Client: Here is the target, a Fido domain-containing protein from Archaea: MLKKYGGWLGFERGIIVFKSILTEAKAAKGIYRKAAILLRGIGTRRIFKDGNHRTAQALTETFLEMNNMQMKIQDSKEIIKFIKGILHHDIDEIEEWLKHGTTKRSNESFS

And here is the starting design, a 91-residue minibinder: MEEEKSKISKKFLRKLLEIAERLKISPRDKVMLVIAVFLFVRELVSGVTEEFVEKLERYLERLLKKYPDDPEVRKLVEFAIKFIREFKKNR

Predicted complex (target, then binder):
């Protein structure tokens, strides 16, 4: 058993969870929607014991780069802060944040 | 062609190495990252080549040598190699 590394069952569960995240992303339509699923899934599910948020950022950034896209927000500290609060947002809001750096779907103005 | 997919696979391998070096993560998380990158390339990119698999296996073998007195690292590496070989053979 992996006593110093969080146990064997936890390691195997992490793989199962990661596969389910990939299945959801594969089924989604749109590159930024797939990226949103990856960011939320990896960032919240504790697949990694250390650096889970940074790994979520890195894999999501790389996925977008492969598709000739990028996150609007480039600052790692700001990205990590968003990931830490990501459960406050639905997938549409996360997608919008990736595209435009805000969770608001429309550019609302107060008249 | 396989060449575009090979470029994508190499990019993910390079990112794997960057994450492992910069983040100073545990050997458990390094092995999980290898598995995650393999699955990512397999399922979302369809970019798994023999060369890509061999590079992942070489990384895992180097990890084993880096932690030679840790039997839990050996178990993790052996699991990951078997996982990658079995998953590649089936898909």
């Amino acid at each position: 058993m992996l006593k110093k590394y969080g146990g064997w069952l936890g390691f195997e569960r992490g793989i199962i969870v990661f596969k389910s995240i990939l299945t959801e992303a594969k089924a989604a339509k749109g590159i930024y929607r797939k990226a949103a699923i990856l960011l939320r899934g990896i960032g919240t599910r504790r697949i990694f014991k250390d650096g889970n948020h940074r790994t979520a950022q890195a894999l999501t950034e790389t996925f977008l780069e492969m598709n000739n896209m990028q996150m609007k927000i480039q600052d790692s500290k700001e990205i990590i802060k968003f990931i830490k609060g990501i459960l406050h947002h639905d997938i549409d809001e996360i997608e919008e944040w990736l595209k435009h750096g805000t969770t608001k779907r429309s550019n609302e103005s107060f008249s | 062609m396989e060449e575009e997919k090979s470029k994508i696979s190499k990019k993910f391998l390079r990112k794997l190495l960057e994450i492992a070096e910069r983040l100073k993560i545990s050997p458990r998380d390094k092995v999980m990252l290898v598995i995650a990158v393999f699955l990512f390339v397999r399922e979302l990119v369809s970019g798994v080549t023999e060369e890509f698999v061999e590079k992942l296996e070489r990384y895992l073998e180097r990890l084993l040598k880096k932690y030679p007195d840790d039997p839990e690292v050996r178990k993790l590496v052996e699991f990951a190699i078997k996982f990658i070989r079995e998953f590649k053979k089936n898909r």

Where do they meet?

Consultant: Mostly on the target's helices, along a hydrophobic surface running from Phe11, Ile15 and Phe18 to Leu59, Phe63 and Met66. Two target loops, around Tyr5 and Phe48, also take part. The structures and outcomes are all computed, with no affinity measurements behind them. Each trial swaps binder residues and is compared with the working design, the best so far.

Client: What about tyrosine in place of Phe79 and methionine in place of Phe83, both in helix 4? Phe79 touches target Trp8, Phe11 and Ile15; Phe83 touches target Ile15 and Lys19.

Consultant: The pair is predicted to be harmless, but no improvement, so it isn't kept. Tyr79 holds the same partners, probably because the ring survives, while Met83 touches only Ile15.

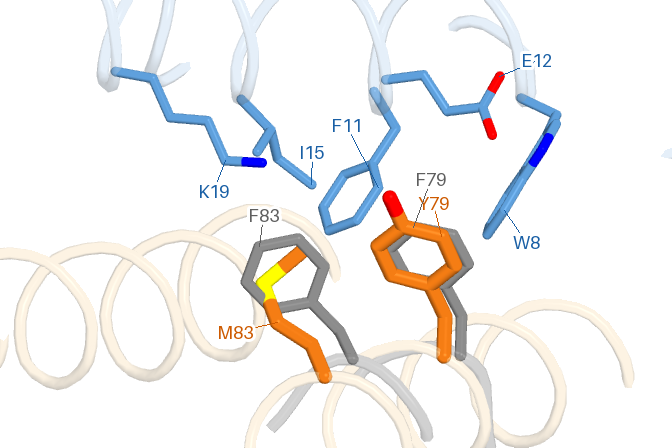
Tyrosine for Phe79 and methionine for Phe83 near target Trp8, Phe11, Ile15 and Lys19, with old side chains gray, new ones orange and target residues blue. Throughout, dashed lines are the polar contacts of just the one model drawn; the discussion ignores those that don't recur across predictions.

Client: And leucine in place of Arg28, with asparagine in place of Leu39, in helix 2? Arg28 lies against target Tyr5, Phe11 and Lys49 and hydrogen-bonds to the backbone of Ile47. Leu39 touches target Phe18 and Lys19.

Consultant: That is predicted to diminish binding severely. Leu28 finds no lasting partner, Asn39 keeps only Phe18, and binder Asp70 loses its bonds to target Lys4 and Tyr5. Leucine lacks arginine's reach and hydrogen-bonding tip, a plausible cause, though polar Asn39 may share the blame.

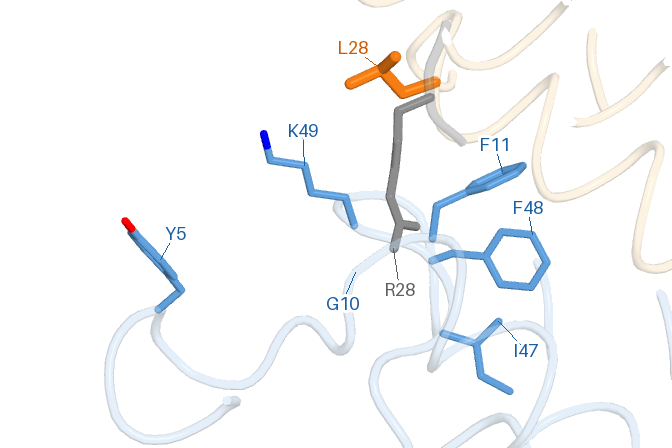
Leucine for Arg28, near target Tyr5, Phe11, Ile47 and Lys49.

Client: Suppose we put leucine in place of Ile8, aspartate in place of Glu43 and glutamate in place of Leu76. Ile8 touches target Met66, and Leu76 target Leu2 and Phe11. Glu43 touches target Leu22 and forms a salt bridge with Lys26.

Consultant: This underperforms in silico. Leu8 still meets Met66, but the shorter Asp43 loses the salt bridge and Glu76 loses Leu2. Placing a charge among hydrophobic side chains may add to the cost.

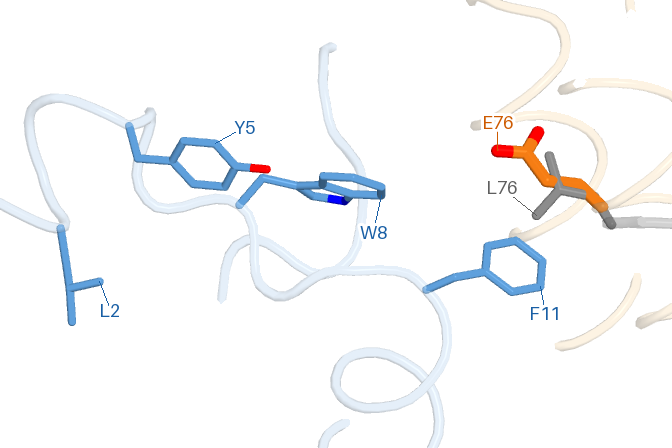
Glutamate for Leu76, near target Leu2, Tyr5, Trp8 and Phe11.

Client: How about phenylalanine in place of Asp29, tyrosine in place of Phe79 and leucine in place of Phe83? Asp29 rests on target Phe48 and Lys49 and hydrogen-bonds to the backbone of Lys49 and Asp50, despite Asp50's like charge. The phenylalanines flank target Ile15.

Consultant: It is less likely to bind, by the model. Tyr79 keeps its contacts and Leu83 has no stable ones. Phe29 stays against the loop, but its ring cannot make those hydrogen bonds, which may explain the decline.

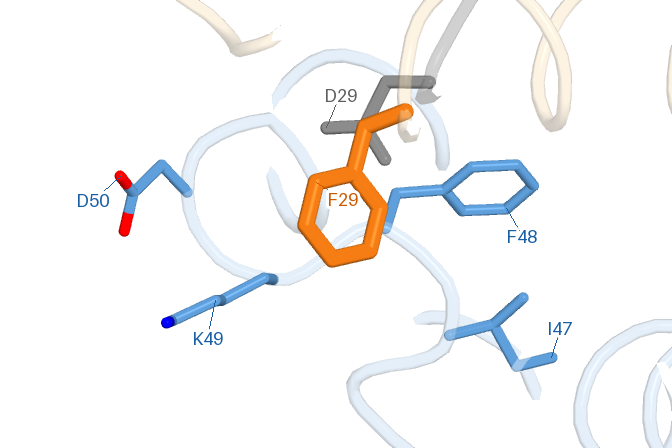
Phenylalanine for Asp29, near target Phe48, Lys49 and Asp50.

Client: What of lysine in place of Ile8, lysine in place of Arg28 and isoleucine in place of Leu39? The originals contact target Met66, the two loops, and Phe18 and Lys19, respectively.

Consultant: The combination is predicted to be harmful. Ile39 adds target Leu22, but Lys8 only grazes Met66. Lys28 loses arginine's contacts and sits near the similarly charged target Lys49, so positive charge alone seems insufficient there.

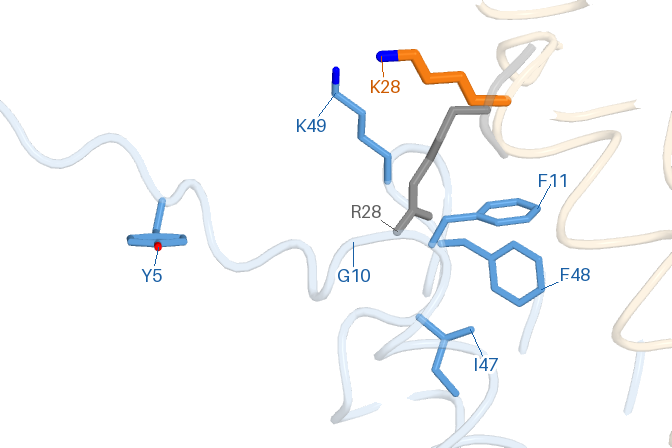
Lysine for Arg28, near target Tyr5, Phe11, Ile47 and Lys49.

Client: Consider leucine in place of Ile8, by target Met66, with glutamine in place of Leu76, by target Leu2 and Phe11.

Consultant: Predicted binding diminishes. Leu8 retains Met66, while Gln76 loses Leu2, as glutamate does, and binder Arg28 lets go of target Tyr5 and Ile47. Position 76 may need a hydrophobic side chain, though both trials also carry Leu8.

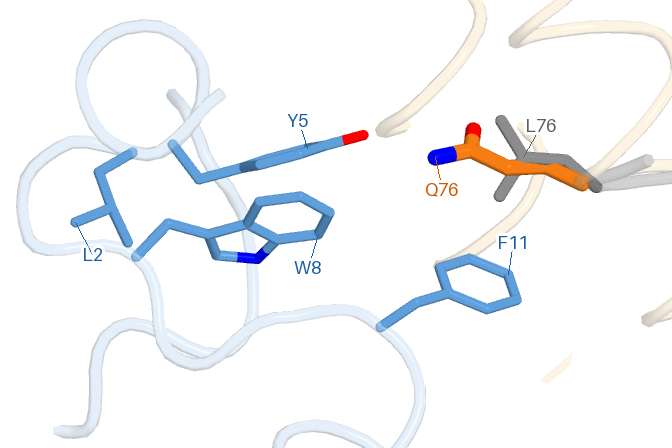
Glutamine for Leu76, near target Leu2, Tyr5, Trp8 and Phe11.

Client: And tyrosine in place of Asp29, isoleucine in place of Lys75 and leucine in place of Phe83? Asp29 bonds to the target's Phe48 loop, Lys75 brushes target Met1 and Trp8, and Phe83 touches target Ile15 and Lys19.

Consultant: In silico, it underperforms. Neither Ile75 nor Leu83 settles against the target. Tyr29 touches Ile47, Phe48 and Lys49 without the backbone hydrogen bonds, suggesting that extra bulk cannot replace them.

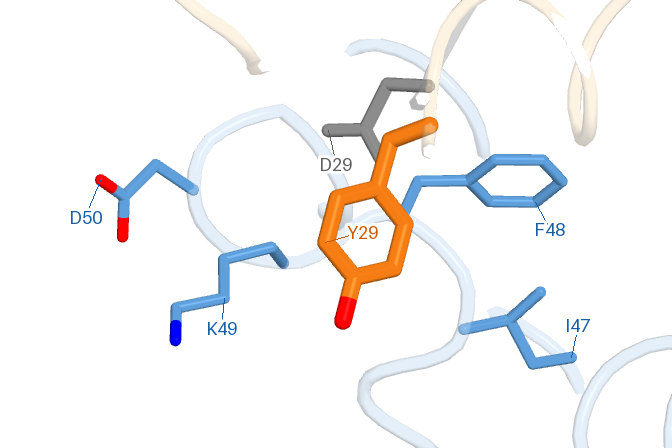
Tyrosine for Asp29, near target Ile47, Phe48, Lys49 and Asp50.

Client: What happens with lysine in place of Leu23, lysine in place of Asp29 and tyrosine in place of Phe79? Leu23 leans on target Arg54, Asp29 neighbors target Asp50, and Phe79 touches target Trp8, Phe11 and Ile15.

Consultant: By the model, binding becomes less likely. Tyr79 keeps its partners, and Lys29 gains a salt bridge with Asp50 but gives up the backbone hydrogen bonds. Lys23 brings positive charge close to Arg54. Either lysine could be responsible.

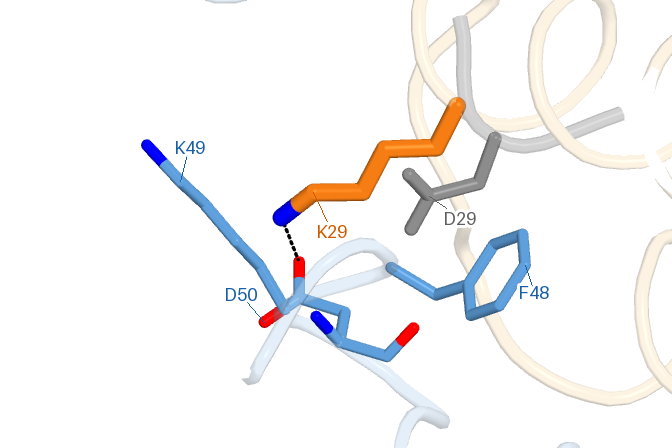
Lysine for Asp29, near target Phe48, Lys49 and Asp50.

Client: Take arginine in place of Lys11, which pairs with target Glu65, and leucine in place of Phe83, which touches target Ile15 and Lys19.

Consultant: These swaps are predicted to be harmless, with no gain. Arg11 preserves the salt bridge and Leu83 touches Ile15. Position 83 apparently needs no ring, which points to the other swaps in the earlier Leu83 trials.

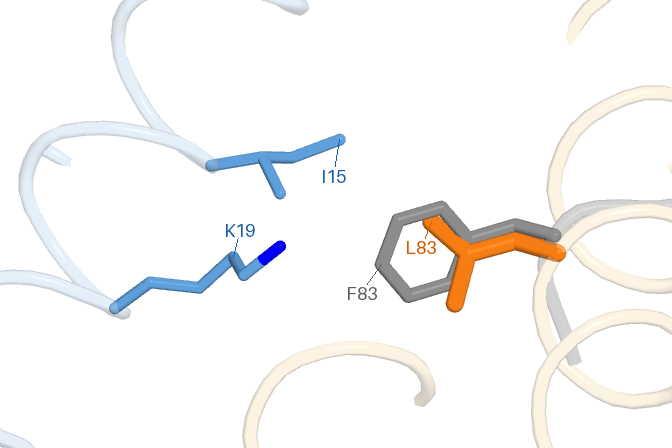
Leucine for Phe83, near target Ile15 and Lys19.

Client: How about alanine in place of Leu33, serine in place of Ala36 and isoleucine in place of Glu72? Leu33 touches target Phe48, and Ala36 target Phe18. Glu72 touches target Met1, Leu2 and Tyr5 and hydrogen-bonds to the backbone of Lys3 and Lys4.

Consultant: Together they are predicted to diminish binding. Ala33 scarcely reaches Phe48, Ser36 stays on Phe18, and Ile72 keeps only Tyr5. Lost packing and lost hydrogen bonds could both contribute.

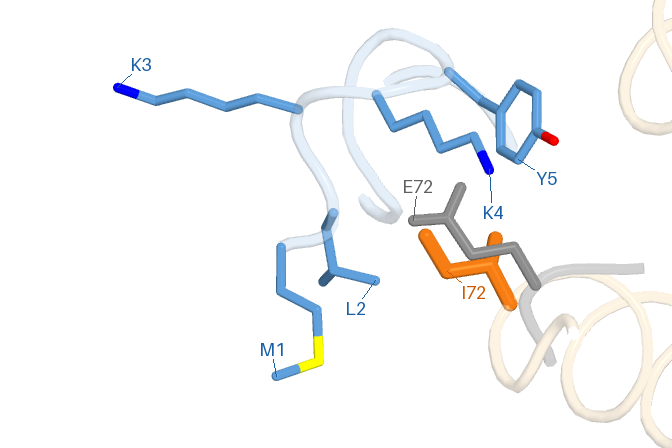
Isoleucine for Glu72, near the target's Met1 to Tyr5.

Client: And glutamate in place of Arg28, which spans both target loops, with valine in place of Leu44, which touches target Leu22, Lys26, Leu38 and Phe63?

Consultant: The result is predicted to be harmful. Glu28 merely skims target Leu2 and Phe11, and Val44 retains only Phe63. Both replacements are probably too short to do the original jobs.

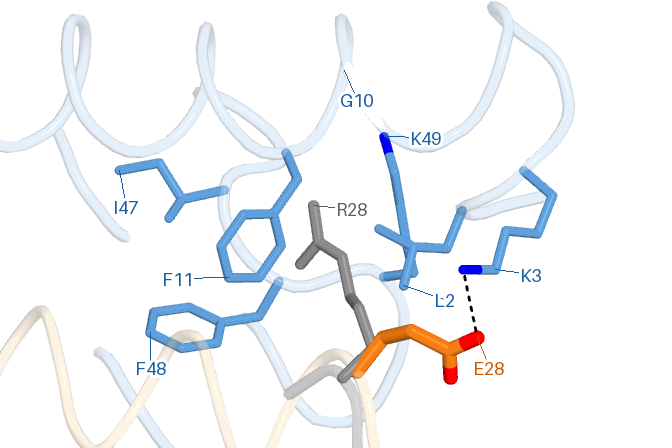
Glutamate for Arg28, near target Leu2, Phe11, Ile47 and Lys49.

Client: What about leucine in place of Lys15, which grazes target Thr62, and alanine in place of Asp70? That loop aspartate pairs with target Lys4 and hydrogen-bonds to Tyr5.

Consultant: In silico they perform about level, so the starting sequence remains the working design. Leu15 settles on Thr62, and Ala70 loses its hold on the target. Either Asp70's bonds matter little or the new packing offsets them.

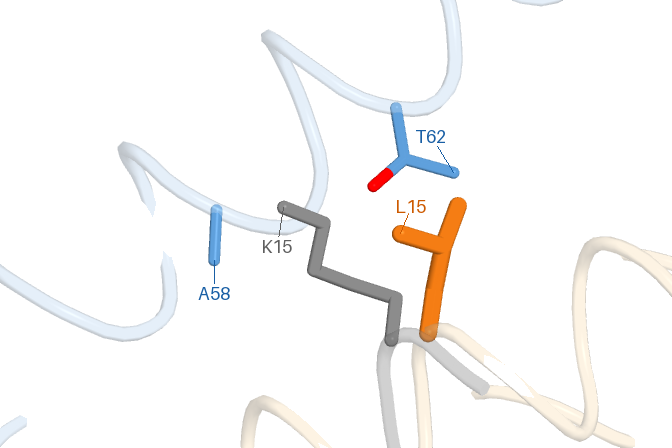
Leucine for Lys15, near target Ala58 and Thr62.

Client: Suppose we put leucine in place of Phe12 and valine in place of Ala36. Phe12, in helix 1, touches target Leu59, Thr62 and Met66; Ala36 touches target Phe18.

Consultant: This outperforms in silico and becomes the working design. Leu12 keeps Leu59 and Thr62, while Val36 reaches both Phe18 and Phe48. Binder Leu16 and Ile19 pick up target Thr55 and Arg54. Valine may fill spare room while the smaller leucine lets helix 1 resettle, but neither swap is tested alone.

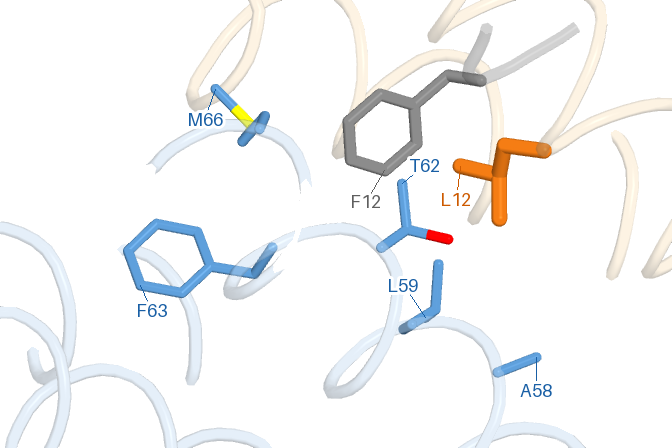
Leucine for Phe12, near target Leu59, Thr62 and Met66.

Client: From there, what of alanine in place of Ile8, leucine in place of Phe40 and lysine in place of Glu43? Ile8 touches target Met66, Phe40 touches target Leu59 and Phe63, and Glu43 pairs with target Lys26.

Consultant: That version is less likely to bind, by the model. Ala8 hardly meets Met66, and Leu40 only brushes target Phe18 and Leu22. Lys43 trades the salt bridge for a backbone hydrogen bond to Lys26. Thinner packing and the lost charge pair are both plausible causes.

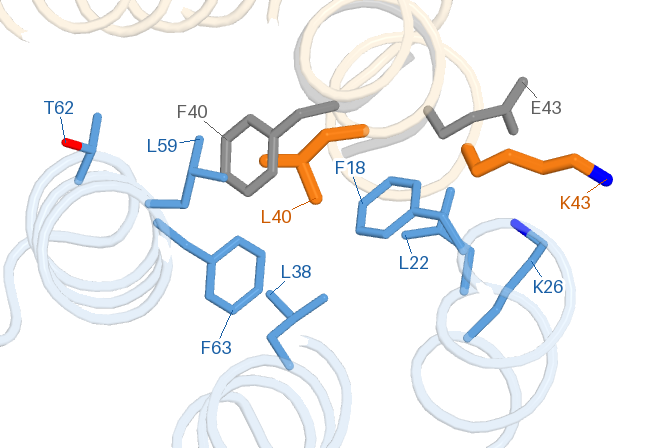
Leucine for Phe40 and lysine for Glu43, near target Phe18, Leu22, Lys26, Leu59 and Phe63.

Client: And phenylalanine in place of Leu33, on target Phe48, with lysine in place of Phe79, on target Trp8, Phe11 and Ile15?

Consultant: It underperforms the working design in silico. Phe33 leaves Phe48 for target Thr55. Lys79 forms a salt bridge with target Glu12 but loses Trp8 and Ile15. The new charge pair seemingly cannot repay the packing lost at the two positions.

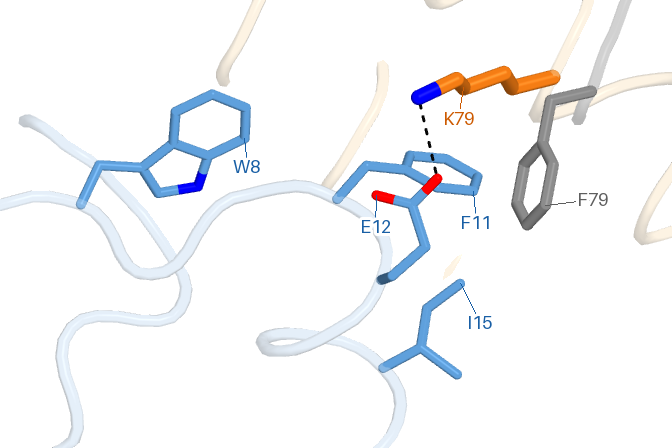
Lysine for Phe79, near target Trp8, Phe11, Glu12 and Ile15.

Client: What about arginine in place of Lys15, glutamate in place of Arg22 and leucine in place of Ile25? In the working design, Lys15 pairs with target Glu61, Arg22 has no regular partner, and Ile25 touches target Asp50.

Consultant: These are predicted to boost binding, and all three are kept. Arg15 holds Glu61 and adds target Ala58, Glu22 forms a salt bridge with target Arg54, and Leu25 stays on Asp50. Better charge matching is a likely reason, though no swap is isolated.

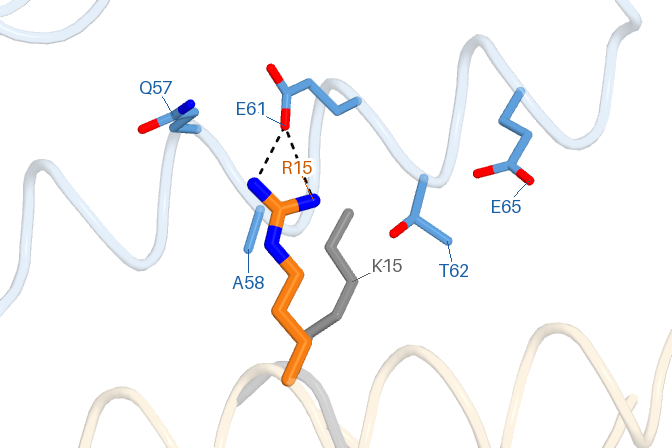
Arginine for Lys15, near target Ala58, Glu61 and Glu65.

Client: Which design is best overall?

Consultant: That one, carrying Leu12, Arg15, Glu22, Leu25 and Val36: MEEEKSKISKKLLRRLLEIAEELKLSPRDKVMLVIVVFLFVRELVSGVTEEFVEKLERYLERLLKKYPDDPEVRKLVEFAIKFIREFKKNR

It far outperforms the start in silico, with a confidently predicted interface.

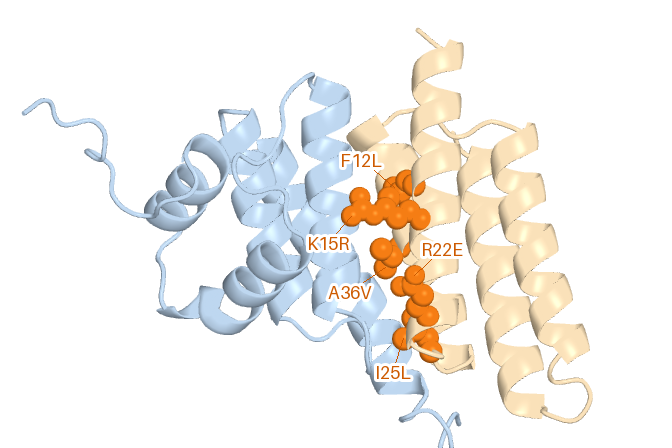
The whole final complex, target pale blue and binder pale orange, with side chains that differ from the start as orange spheres.

Client: So what does this target want from a binder?

Consultant: The predictions favor hydrophobic packing bordered by well-placed polar groups, though the grouped swaps leave individual credit uncertain. In binder helix 2, that means Leu33 and Val36 against target Phe48, Leu39 on Phe18, and Phe40 and Leu44 by Phe63. Binder Met32 and Ile35, never varied, cover target Phe11 and Ile15. Nearby, the predictions favor leucine at binder position 76 and an aromatic ring at 79, while 83 accepts other hydrophobic residues. Binder Leu12 suits target Leu59 and Thr62.

At the target's loops, they favor binder Arg28, Asp29 and Glu72, which hydrogen-bond to the backbone. Around the edge, they favor positive binder residues at 11 and 15, facing target Glu65 and Glu61, and glutamates at 22 and 43, facing target Arg54 and Lys26. They disfavor shrinking the main hydrophobic contacts or making them polar, putting positive charge beside target Arg54, and trading backbone hydrogen bonds for bulk or a new salt bridge.